# Reshaping a nanobody against a VPA1267 family protein

The surface this nanobody covers runs along a helix, through a short loop and into the start of the next helix. It mixes small nonpolar side chains with glutamines, threonines and acidic residues, and belongs to a VPA1267 family protein from Gammaproteobacteria.

Target sequence: MANGQQRAQQNLEAFEVWQATQTDDDFKQIAFKGKLNRIEVAKGVGCGKSALNQNPTLRKALKALEDKLRDKGILPPLTESARNNTEPPRVSWRVFYL

Starting nanobody: EVQLVESGGGLVQAGGSLRLSCAASGSISGVKKAGWYRQAPGKQRVVVASISSDGSTDYSNSVKGRFTISRDNAKNTVYLQMNSLKPEDTAVYYCWLKFPGSPPYWGQGTQVTVSS

The two are predicted to dock like this:
């Protein structure tokens, strides 16, 4: 039986293995509003969706992954509207004029 | 369904070399990414190396310059050439293959033991 710290470390390990086994196209397929869909990430990692937000180390790792994917052009850049969570997504890919 | 068979593990002295093979039961021409991870006794799984369909490779810092991943589509095999082996490389090594739109296929693992 793992305690909370052991469980958090196991989830981080699972995240890193999951991340390494994803292709760029896999990440594109689960993109949503400039981020990775948290339901799909949790499913792939095998953790609860809440763990992605509540585990500080896992939250940082996921943010770092998303930033790396944006730098590589795999995720689109965040817009002001997407960061404020006010703009509905309409297409599978789009060009944002800034 | 694809089955993976690892081979090439064993006991080797520090400074030595091993070549791991991961033979697939079917064609790997559709594989988008392949790689290796390892797990030492009592330790967490650690990603070692990966190779993408465009030929690009990625290595953990602990193995850069010593390990080389490659694939041979004609033989349906992924390789890990391990040079300048150190005792800290001792682990079970697992290969994996990633097809589009599916979870990875995982091997059963091959033991590598590096004695000092």
């Amino acid at each position: 039986m793992a305690n909370g710290q052991q469980r958090a470390q196991q989830n981080l390990e699972a995240f890193e293995v999951w991340q390494a086994t994803q292709t760029d196209d896999d990440f594109k397929q689960i993109a949503f509003k400039g981020k990775l869909n948290r339901i799909e990430v949790a499913k792939g990692v095998g953790c609860g969706k809440s763990a992605l937000n509540q585990n500080p180390t896992l939250r940082k790792a996921l943010k770092a992954l998303e930033d790396k994917l944006r730098d590589k052009g795999i995720l689109p850049p965040l817009t002001e509207s997407a960061r404020n969570n006010t703009e509905p997504p309409r297409v599978s890919w789009r060009v944002f004029y800034l | 369904e694809v089955q993976l068979v690892e081979s090439g593990g064993g006991l080797v002295q520090a400074g030595g070399s091993l070549r791991l093979s991961c033979a697939a039961s079917g064609s790997i021409s559709g594989v988008k990414k392949a790689g290796w991870y390892r797990q030492a006794p009592g330790k967490q799984r650690v990603v070692v190396a990966s190779i993408s369909s465009d030929g690009s490779t990625d290595y953990s810092n602990s193995v850069k310059g010593r390990f080389t991943i490659s694939r041979d589509n004609a033989k349906n095999t992924v390789y890990l050439q391990m040079n300048s082996l150190k005792p800290e490389d001792t682990a079970v090594y697992y290969c994996w293959l990633k097809f589009p739109g599916s979870p990875p296929y995982w091997g059963q693992g091959t033991q590598v033991t590096v004695s000092s």

All structures and binding effects here are predictions from computer-generated interfaces, not measurements. Residues are numbered sequentially along each chain, without an antibody numbering scheme.

At the start, the binder's framework residues Q44, R45, V47 and W106 lie along the first helix, between target Q9 and T21. In CDR1, K33 hydrogen-bonds to the backbone of target A20 and Q22. In CDR3, W96 rests against target A20 and T21, P104 touches target T21, and K98 forms a salt bridge with target D26.

Each mutant is made from the best design so far and compared with it. All substitutions are in the binder.

## K98S/G101Y

Q: What does K98S/G101Y do in CDR3?

A: It is predicted to weaken binding. Serine cannot keep K98's salt bridge to target D26, and the tyrosine replaces a glycine that had no stable contact. The mutant has no reliable placement, so its contacts cannot explain the result. The starting design stays.

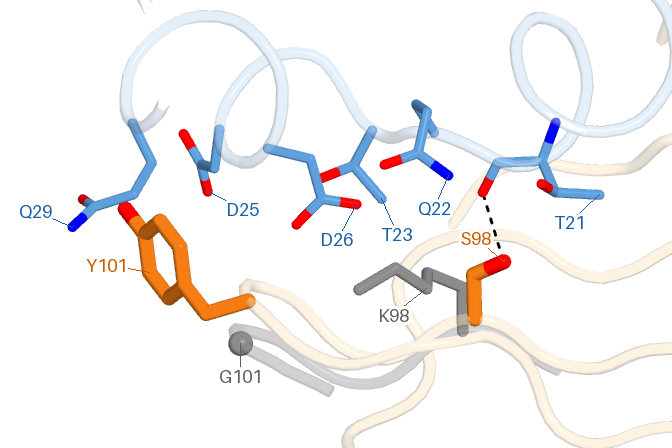
K98S/G101Y near target T21, T23, D25, D26 and Q29, with old side chains in gray, new ones in orange and target residues in blue. Dashes in these pictures mark polar contacts in a single prediction; the text follows the consensus of the predictions, so the two can differ.

## V31A/K98S/P100S

Q: How does V31A in CDR1 fare alongside K98S/P100S?

A: The modelled interface improves. S98 trades the salt bridge for a hydrogen bond to the backbone of target T21. Where P100 had no lasting contact, S100 hydrogen-bonds to target T23 and D25 and nestles against the latter. The backbone of binder G101 gains a hydrogen bond to target D26, while position 31 stays uninvolved.

Small hydroxyl groups plausibly suit this polar turn, though no substitution can take sole credit. All three are carried forward.

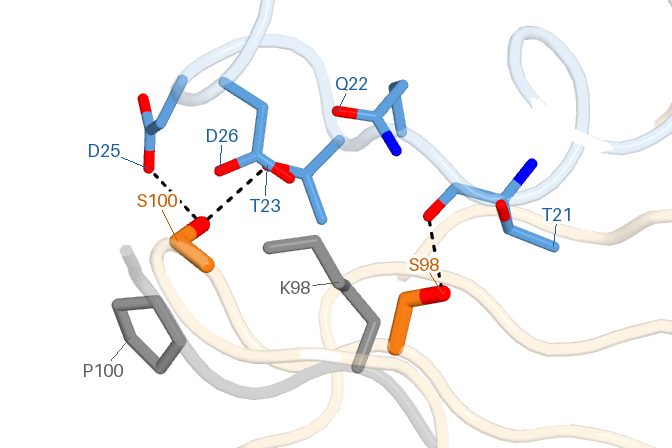
K98S and P100S beside target T21, T23, D25 and D26.

## G101Y/S102L

Q: What follows from G101Y/S102L in CDR3?

A: Predicted affinity is higher, and both substitutions are kept. Y101 retains the backbone hydrogen bond to target D26 and adds side-chain packing against target D25 and Q29. Position 102 has no consistent contact before or after.

The ring's broad face probably covers surface that glycine left bare. G101Y also appeared in the unfavorable K98S/G101Y, so its value may depend on the surrounding loop.

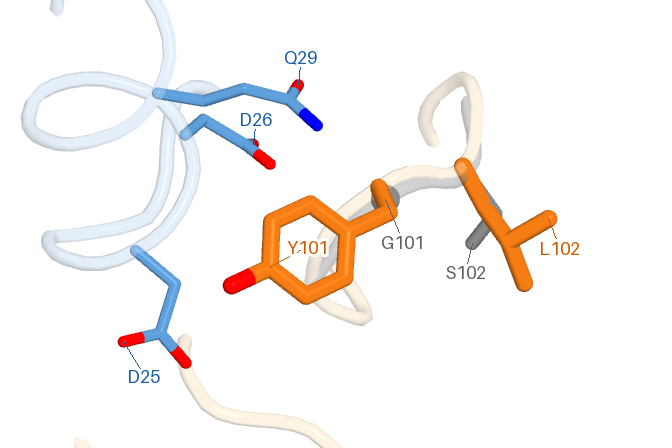
G101Y/S102L with target D25, D26 and Q29.

## Y101D

Q: What happens with Y101D alone?

A: Predicted affinity falls sharply, and the mutant is discarded. No dependable pose emerges. Aspartate removes the ring that lay against target D25 and Q29, and probably meets repulsion from target D25 and D26.

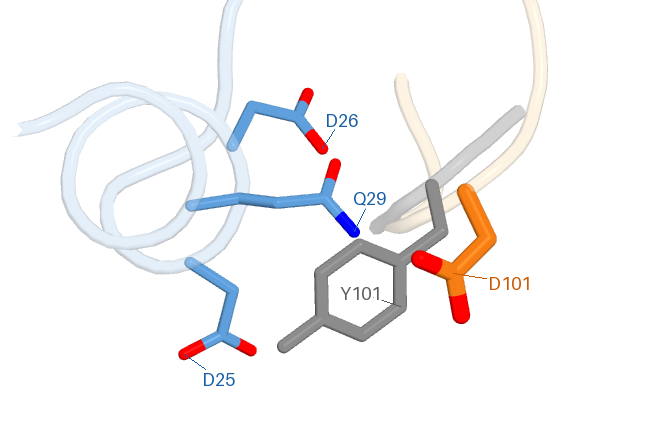
Y101D overlaid on the earlier pose, near target D25, D26 and Q29.

## F99W/S100A/Y101V

Q: How does CDR3 respond to F99W/S100A/Y101V?

A: The modelled interface deteriorates badly, so none is kept. F99 only grazed target T23 and D26, but alanine removes the hydrogen-bonding hydroxyl of S100, and valine offers less surface than Y101. With the pose unresolved, any of the three could be responsible.

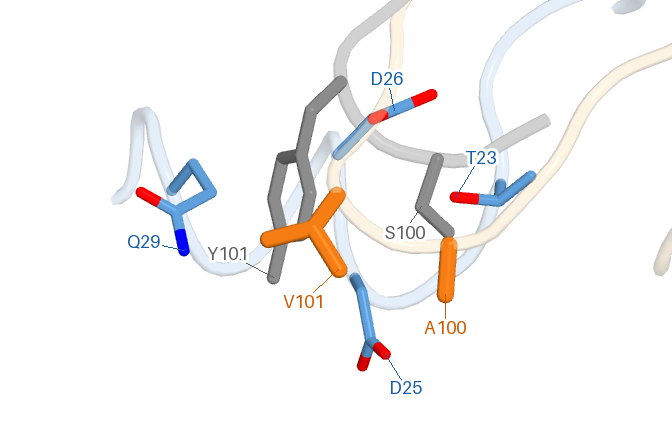
S100A and Y101V near target T23, D25, D26 and Q29.

## S100F/Y101N

Q: What about S100F/Y101N, which shifts the aromatic ring one position earlier?

A: This is a much poorer predicted binder and is dropped. Its placement is uncertain. Phenylalanine cannot reproduce serine's hydrogen bonds to target T23 and D25, and asparagine is unlikely to cover target D25 and Q29 as tyrosine does.

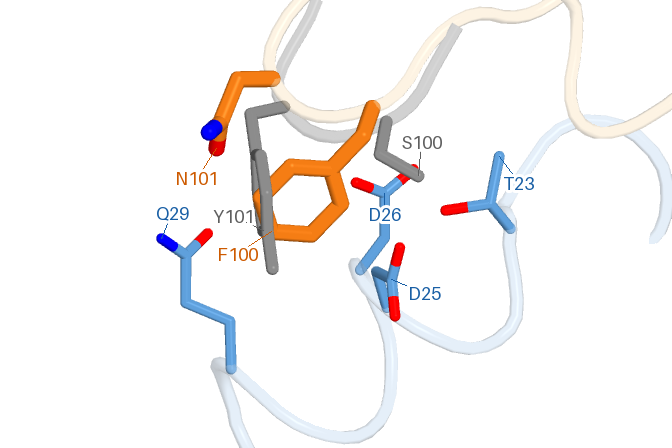
S100F/Y101N superimposed on the earlier pose, with target T23, D25, D26 and Q29.

## P104L

Q: What is the effect of P104L, late in CDR3?

A: It is computed to be highly unfavorable, and proline stays. P104 sits against target T21, whereas the leucine mutant finds no convincing pose. Leucine is also nonpolar, so proline's compact shape or its restraint on the backbone may be what matters.

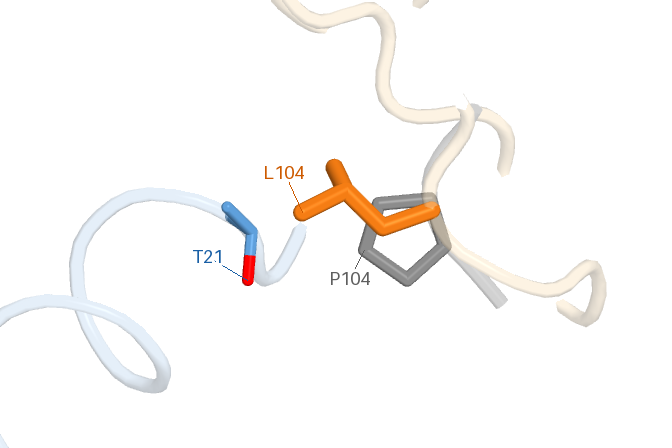
P104L laid over the earlier pose, beside target T21.

## K32N/Y101S

Q: Where does K32N/Y101S, spanning CDR1 and CDR3, leave the design?

A: Predicted affinity is lower, and the pair is set aside. N32 touches target T23 just as K32 did. S101 keeps the backbone bond to target D26 and hydrogen-bonds to target Q29, while binder Q44 gains contact with target Q9. The ring's packing against target D25 and Q29 is gone, however, and the gains apparently do not compensate.

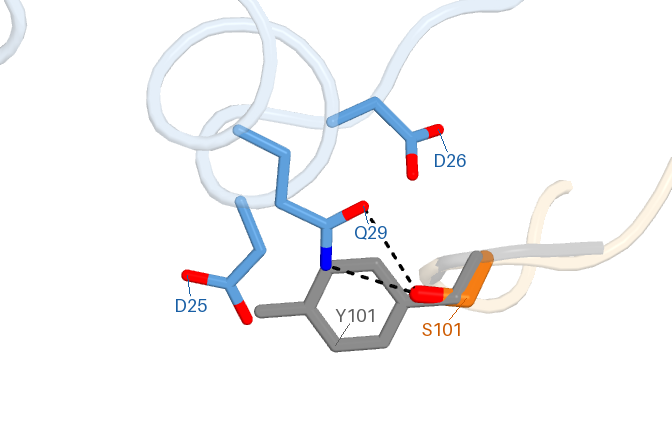
Y101S with target D25, D26 and Q29.

## S100R

Q: What comes of S100R?

A: It is predicted to weaken binding greatly, so serine remains. A positive charge might seem to suit target D25, yet the mutant cannot be placed reliably. Arginine is probably too long to reproduce serine's close hydrogen bonds to target T23 and D25.

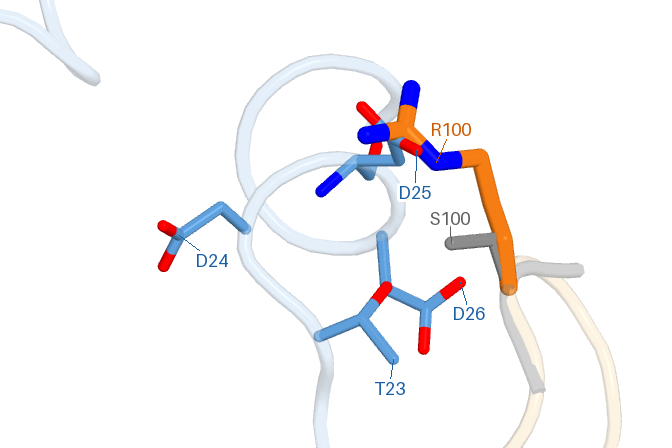
S100R overlaid on the earlier pose, near target T23, D24, D25 and D26.

## K32T/K33Q/P104V

Q: How does K32T/K33Q in CDR1 combine with P104V?

A: The modelled interface deteriorates severely, and all three are rejected. K32 touched target T23, K33 hydrogen-bonded to the backbone of target A20 and Q22, and P104 met target T21. The mutant's pose is unsettled, and the loss of the lysines cannot be separated from that of the proline.

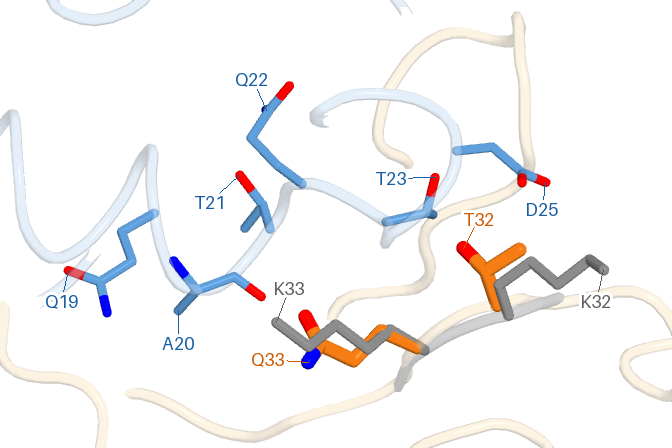
K32T and K33Q on the earlier pose, near target A20, Q22 and T23.

## K33R/S100E/Y101R

Q: What do the charged substitutions K33R/S100E/Y101R do?

A: They give a far poorer predicted binder, and none is adopted. No trustworthy pose is available to explain it. Arginine keeps the charge of K33 but may not fit its backbone contacts, glutamate brings negative charge toward target D25, and the ring of Y101 is lost.

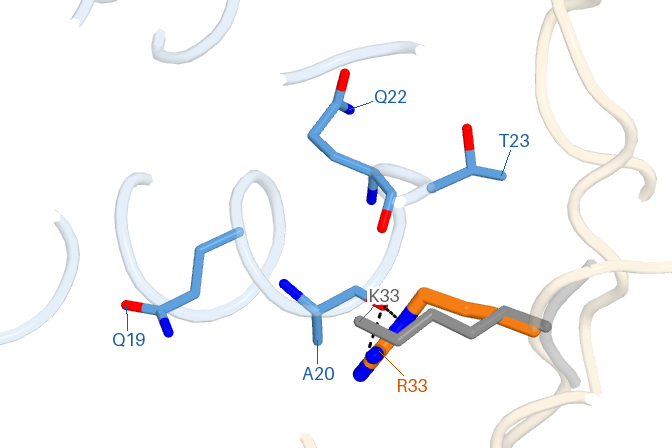
K33R beside target Q19, A20, Q22 and T23.

## S52I

Q: How does S52I in CDR2 turn out?

A: Predicted affinity is much lower, so S52 stays. Neither serine nor isoleucine makes a persistent contact with the target, and the contacts leave this result unexplained.

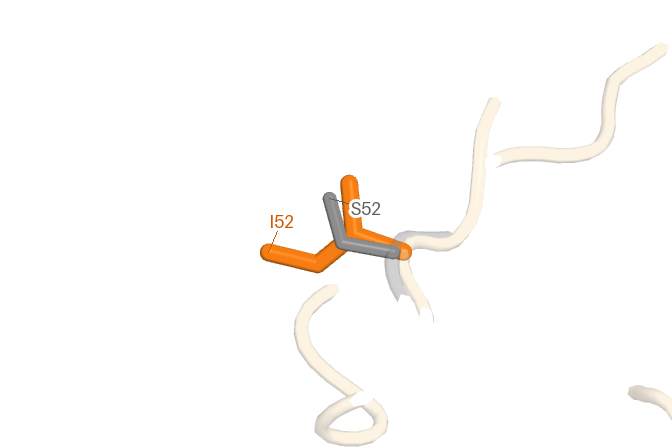
S52I, with no target residue close enough to be drawn.

## W96S

Q: What does W96S do at the base of CDR3?

A: It is predicted to strengthen binding and joins the best design so far. W96 lay against target A20 and T21, while S96 only brushes target T21. Binder framework residue Y37 now contacts target V17, A20 and T21, although K33 loses its packing with target A20 and R45 with target V17.

The tryptophan may have kept the helix from settling against Y37. A bulky residue that touches the target can still stand in the way of another fit.

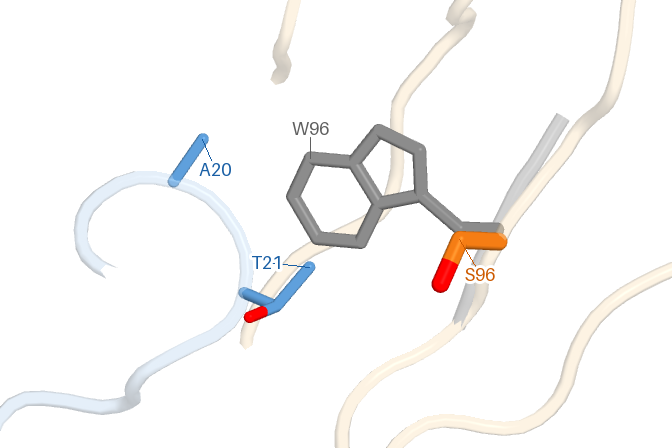
W96S next to target A20 and T21.

## S96T/Y101M

Q: What results from S96T/Y101M?

A: The pair is computed to be strongly unfavorable and is not kept. Threonine adds a methyl group near target T21, and methionine replaces the flat ring against target D25 and Q29 with a flexible chain. Without a credible pose, either could be the cause.

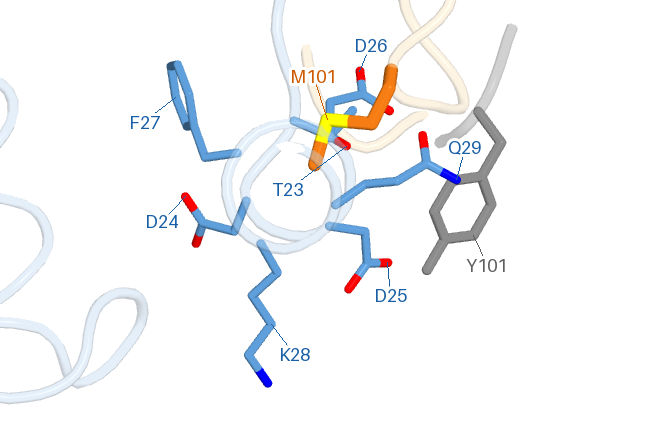
Y101M superimposed on the earlier pose, near target D25, D26 and Q29.

## S98N/F99H

Q: How does the CDR3 pair S98N/F99H perform?

A: The modelled interface deteriorates markedly, and the pair is dropped. N98 keeps the bond to the backbone of target T21, touches target T23 and hydrogen-bonds to target D26. Binder S100 also gains packing with target T23.

But H99 loses phenylalanine's light contact with target T23 and D26, binder K33 loses a backbone bond to target Q19, and binder W106 no longer meets target V17. The local gains may come at the cost of the fit along the helix.

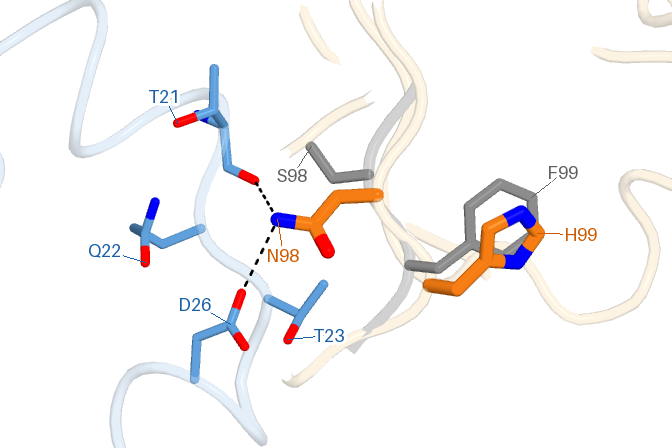
S98N/F99H with target T21, Q22, T23 and D26.

## S98R/S100N

Q: What is the outcome of S98R/S100N?

A: Predicted affinity drops steeply, so both serines stay. R98 keeps the backbone bond to target T21, lies against target T21 and T23, and forms a salt bridge with target D26. N100 preserves the contacts of S100.

Meanwhile, binder Y101 loses its packing with target D25 and its backbone bond to target D26, and binder V47 leaves target V17. The larger side chains seem to displace other contacts.

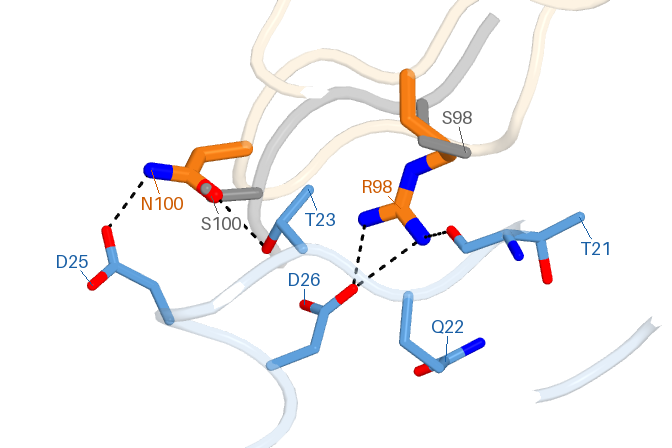
S98R/S100N beside target T21, T23, D25 and D26.

## S98Q/F99L/Y101N

Q: What does S98Q/F99L/Y101N bring to CDR3?

A: It makes a much poorer predicted binder and is discarded. Glutamine lengthens the side chain that bonded to target T21, and both aromatic rings are removed. The pose is too uncertain to show which change matters.

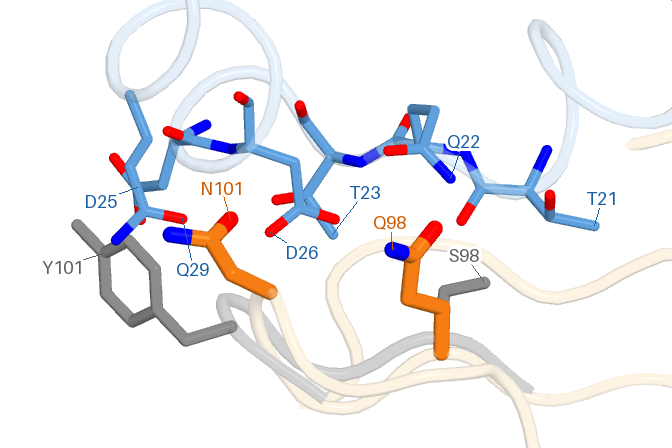
S98Q and Y101N laid over the earlier pose, with target T21, D25, D26 and Q29.

## K32A/K33D/Y101S

Q: How does the design take K32A/K33D/Y101S?

A: Binding is predicted to weaken substantially, and nothing is carried forward. No clear pose forms. Alanine shortens the side chain touching target T23, and the Y101 ring is lost. Aspartate likely cannot replace K33, which in the best design so far donates hydrogen bonds to the backbone of target Q19 and Q22.

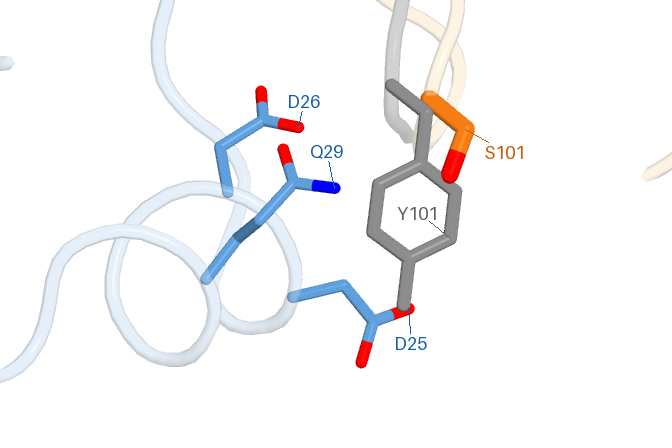
Y101S overlaid on the earlier pose, near target D25, D26 and Q29.

## P104V

Q: What does P104V do on its own?

A: It is computed to be very unfavorable, and proline is retained. As with leucine, the contact with target T21 gives way to an unreliable pose. Valine is close to proline in size, which suggests that the ring's shape or backbone restraint matters more than nonpolar bulk.

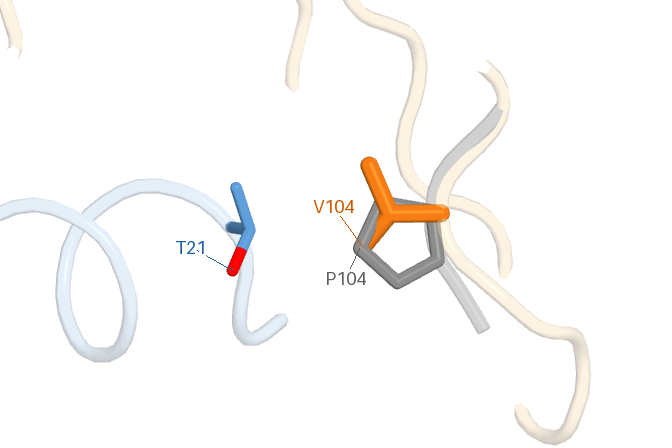
P104V on the earlier pose, beside target T21.

## The resulting design

The best design overall carries V31A/W96S/K98S/P100S/G101Y/S102L. It is a far better predicted binder than the starting nanobody, and its interface is modelled with confidence.

Final sequence: EVQLVESGGGLVQAGGSLRLSCAASGSISGAKKAGWYRQAPGKQRVVVASISSDGSTDYSNSVKGRFTISRDNAKNTVYLQMNSLKPEDTAVYYCSLSFSYLPPYWGQGTQVTVSS

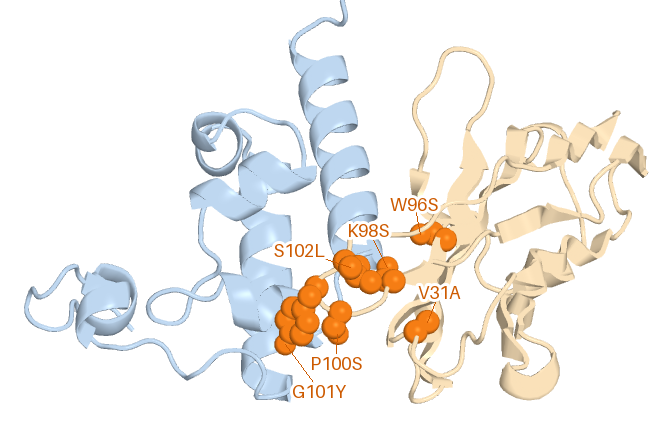
The final complex, with the target in pale blue, the binder in pale orange and side chains that differ from the start as orange spheres.

## What this target wants from a binder

Along the first helix, the predictions favor nonpolar framework contacts. Binder Y37, V47 and W106 together cover target V17, A20 and T21, and a small serine at binder position 96 appears to leave them room. Binder Q44 hydrogen-bonds to target Q10 and E13, with binder V46 also touching the latter. These framework positions were not varied.

Around the target's loop, the predictions favor small hydrogen-bonding side chains: binder S98 for the backbone of target T21, and binder S100 for target T23 and D25. Binder K32 touches target T23, and K33 bonds to the backbone of target Q19 and Q22, though neither lysine was changed alone.

At the second helix, the favored residue is tyrosine at binder position 101, lying against target D25 and Q29 while its backbone bonds to target D26. Proline is preferred at binder position 104, against target T21.

The predictions argue against aspartate at binder position 101, leucine or valine at 104 and, for unclear reasons, isoleucine at 52. They also disfavor mutants with larger side chains at 98 or 100, even positive ones facing the target's aspartates. On this acidic patch, close fit appears to count for more than opposite charge.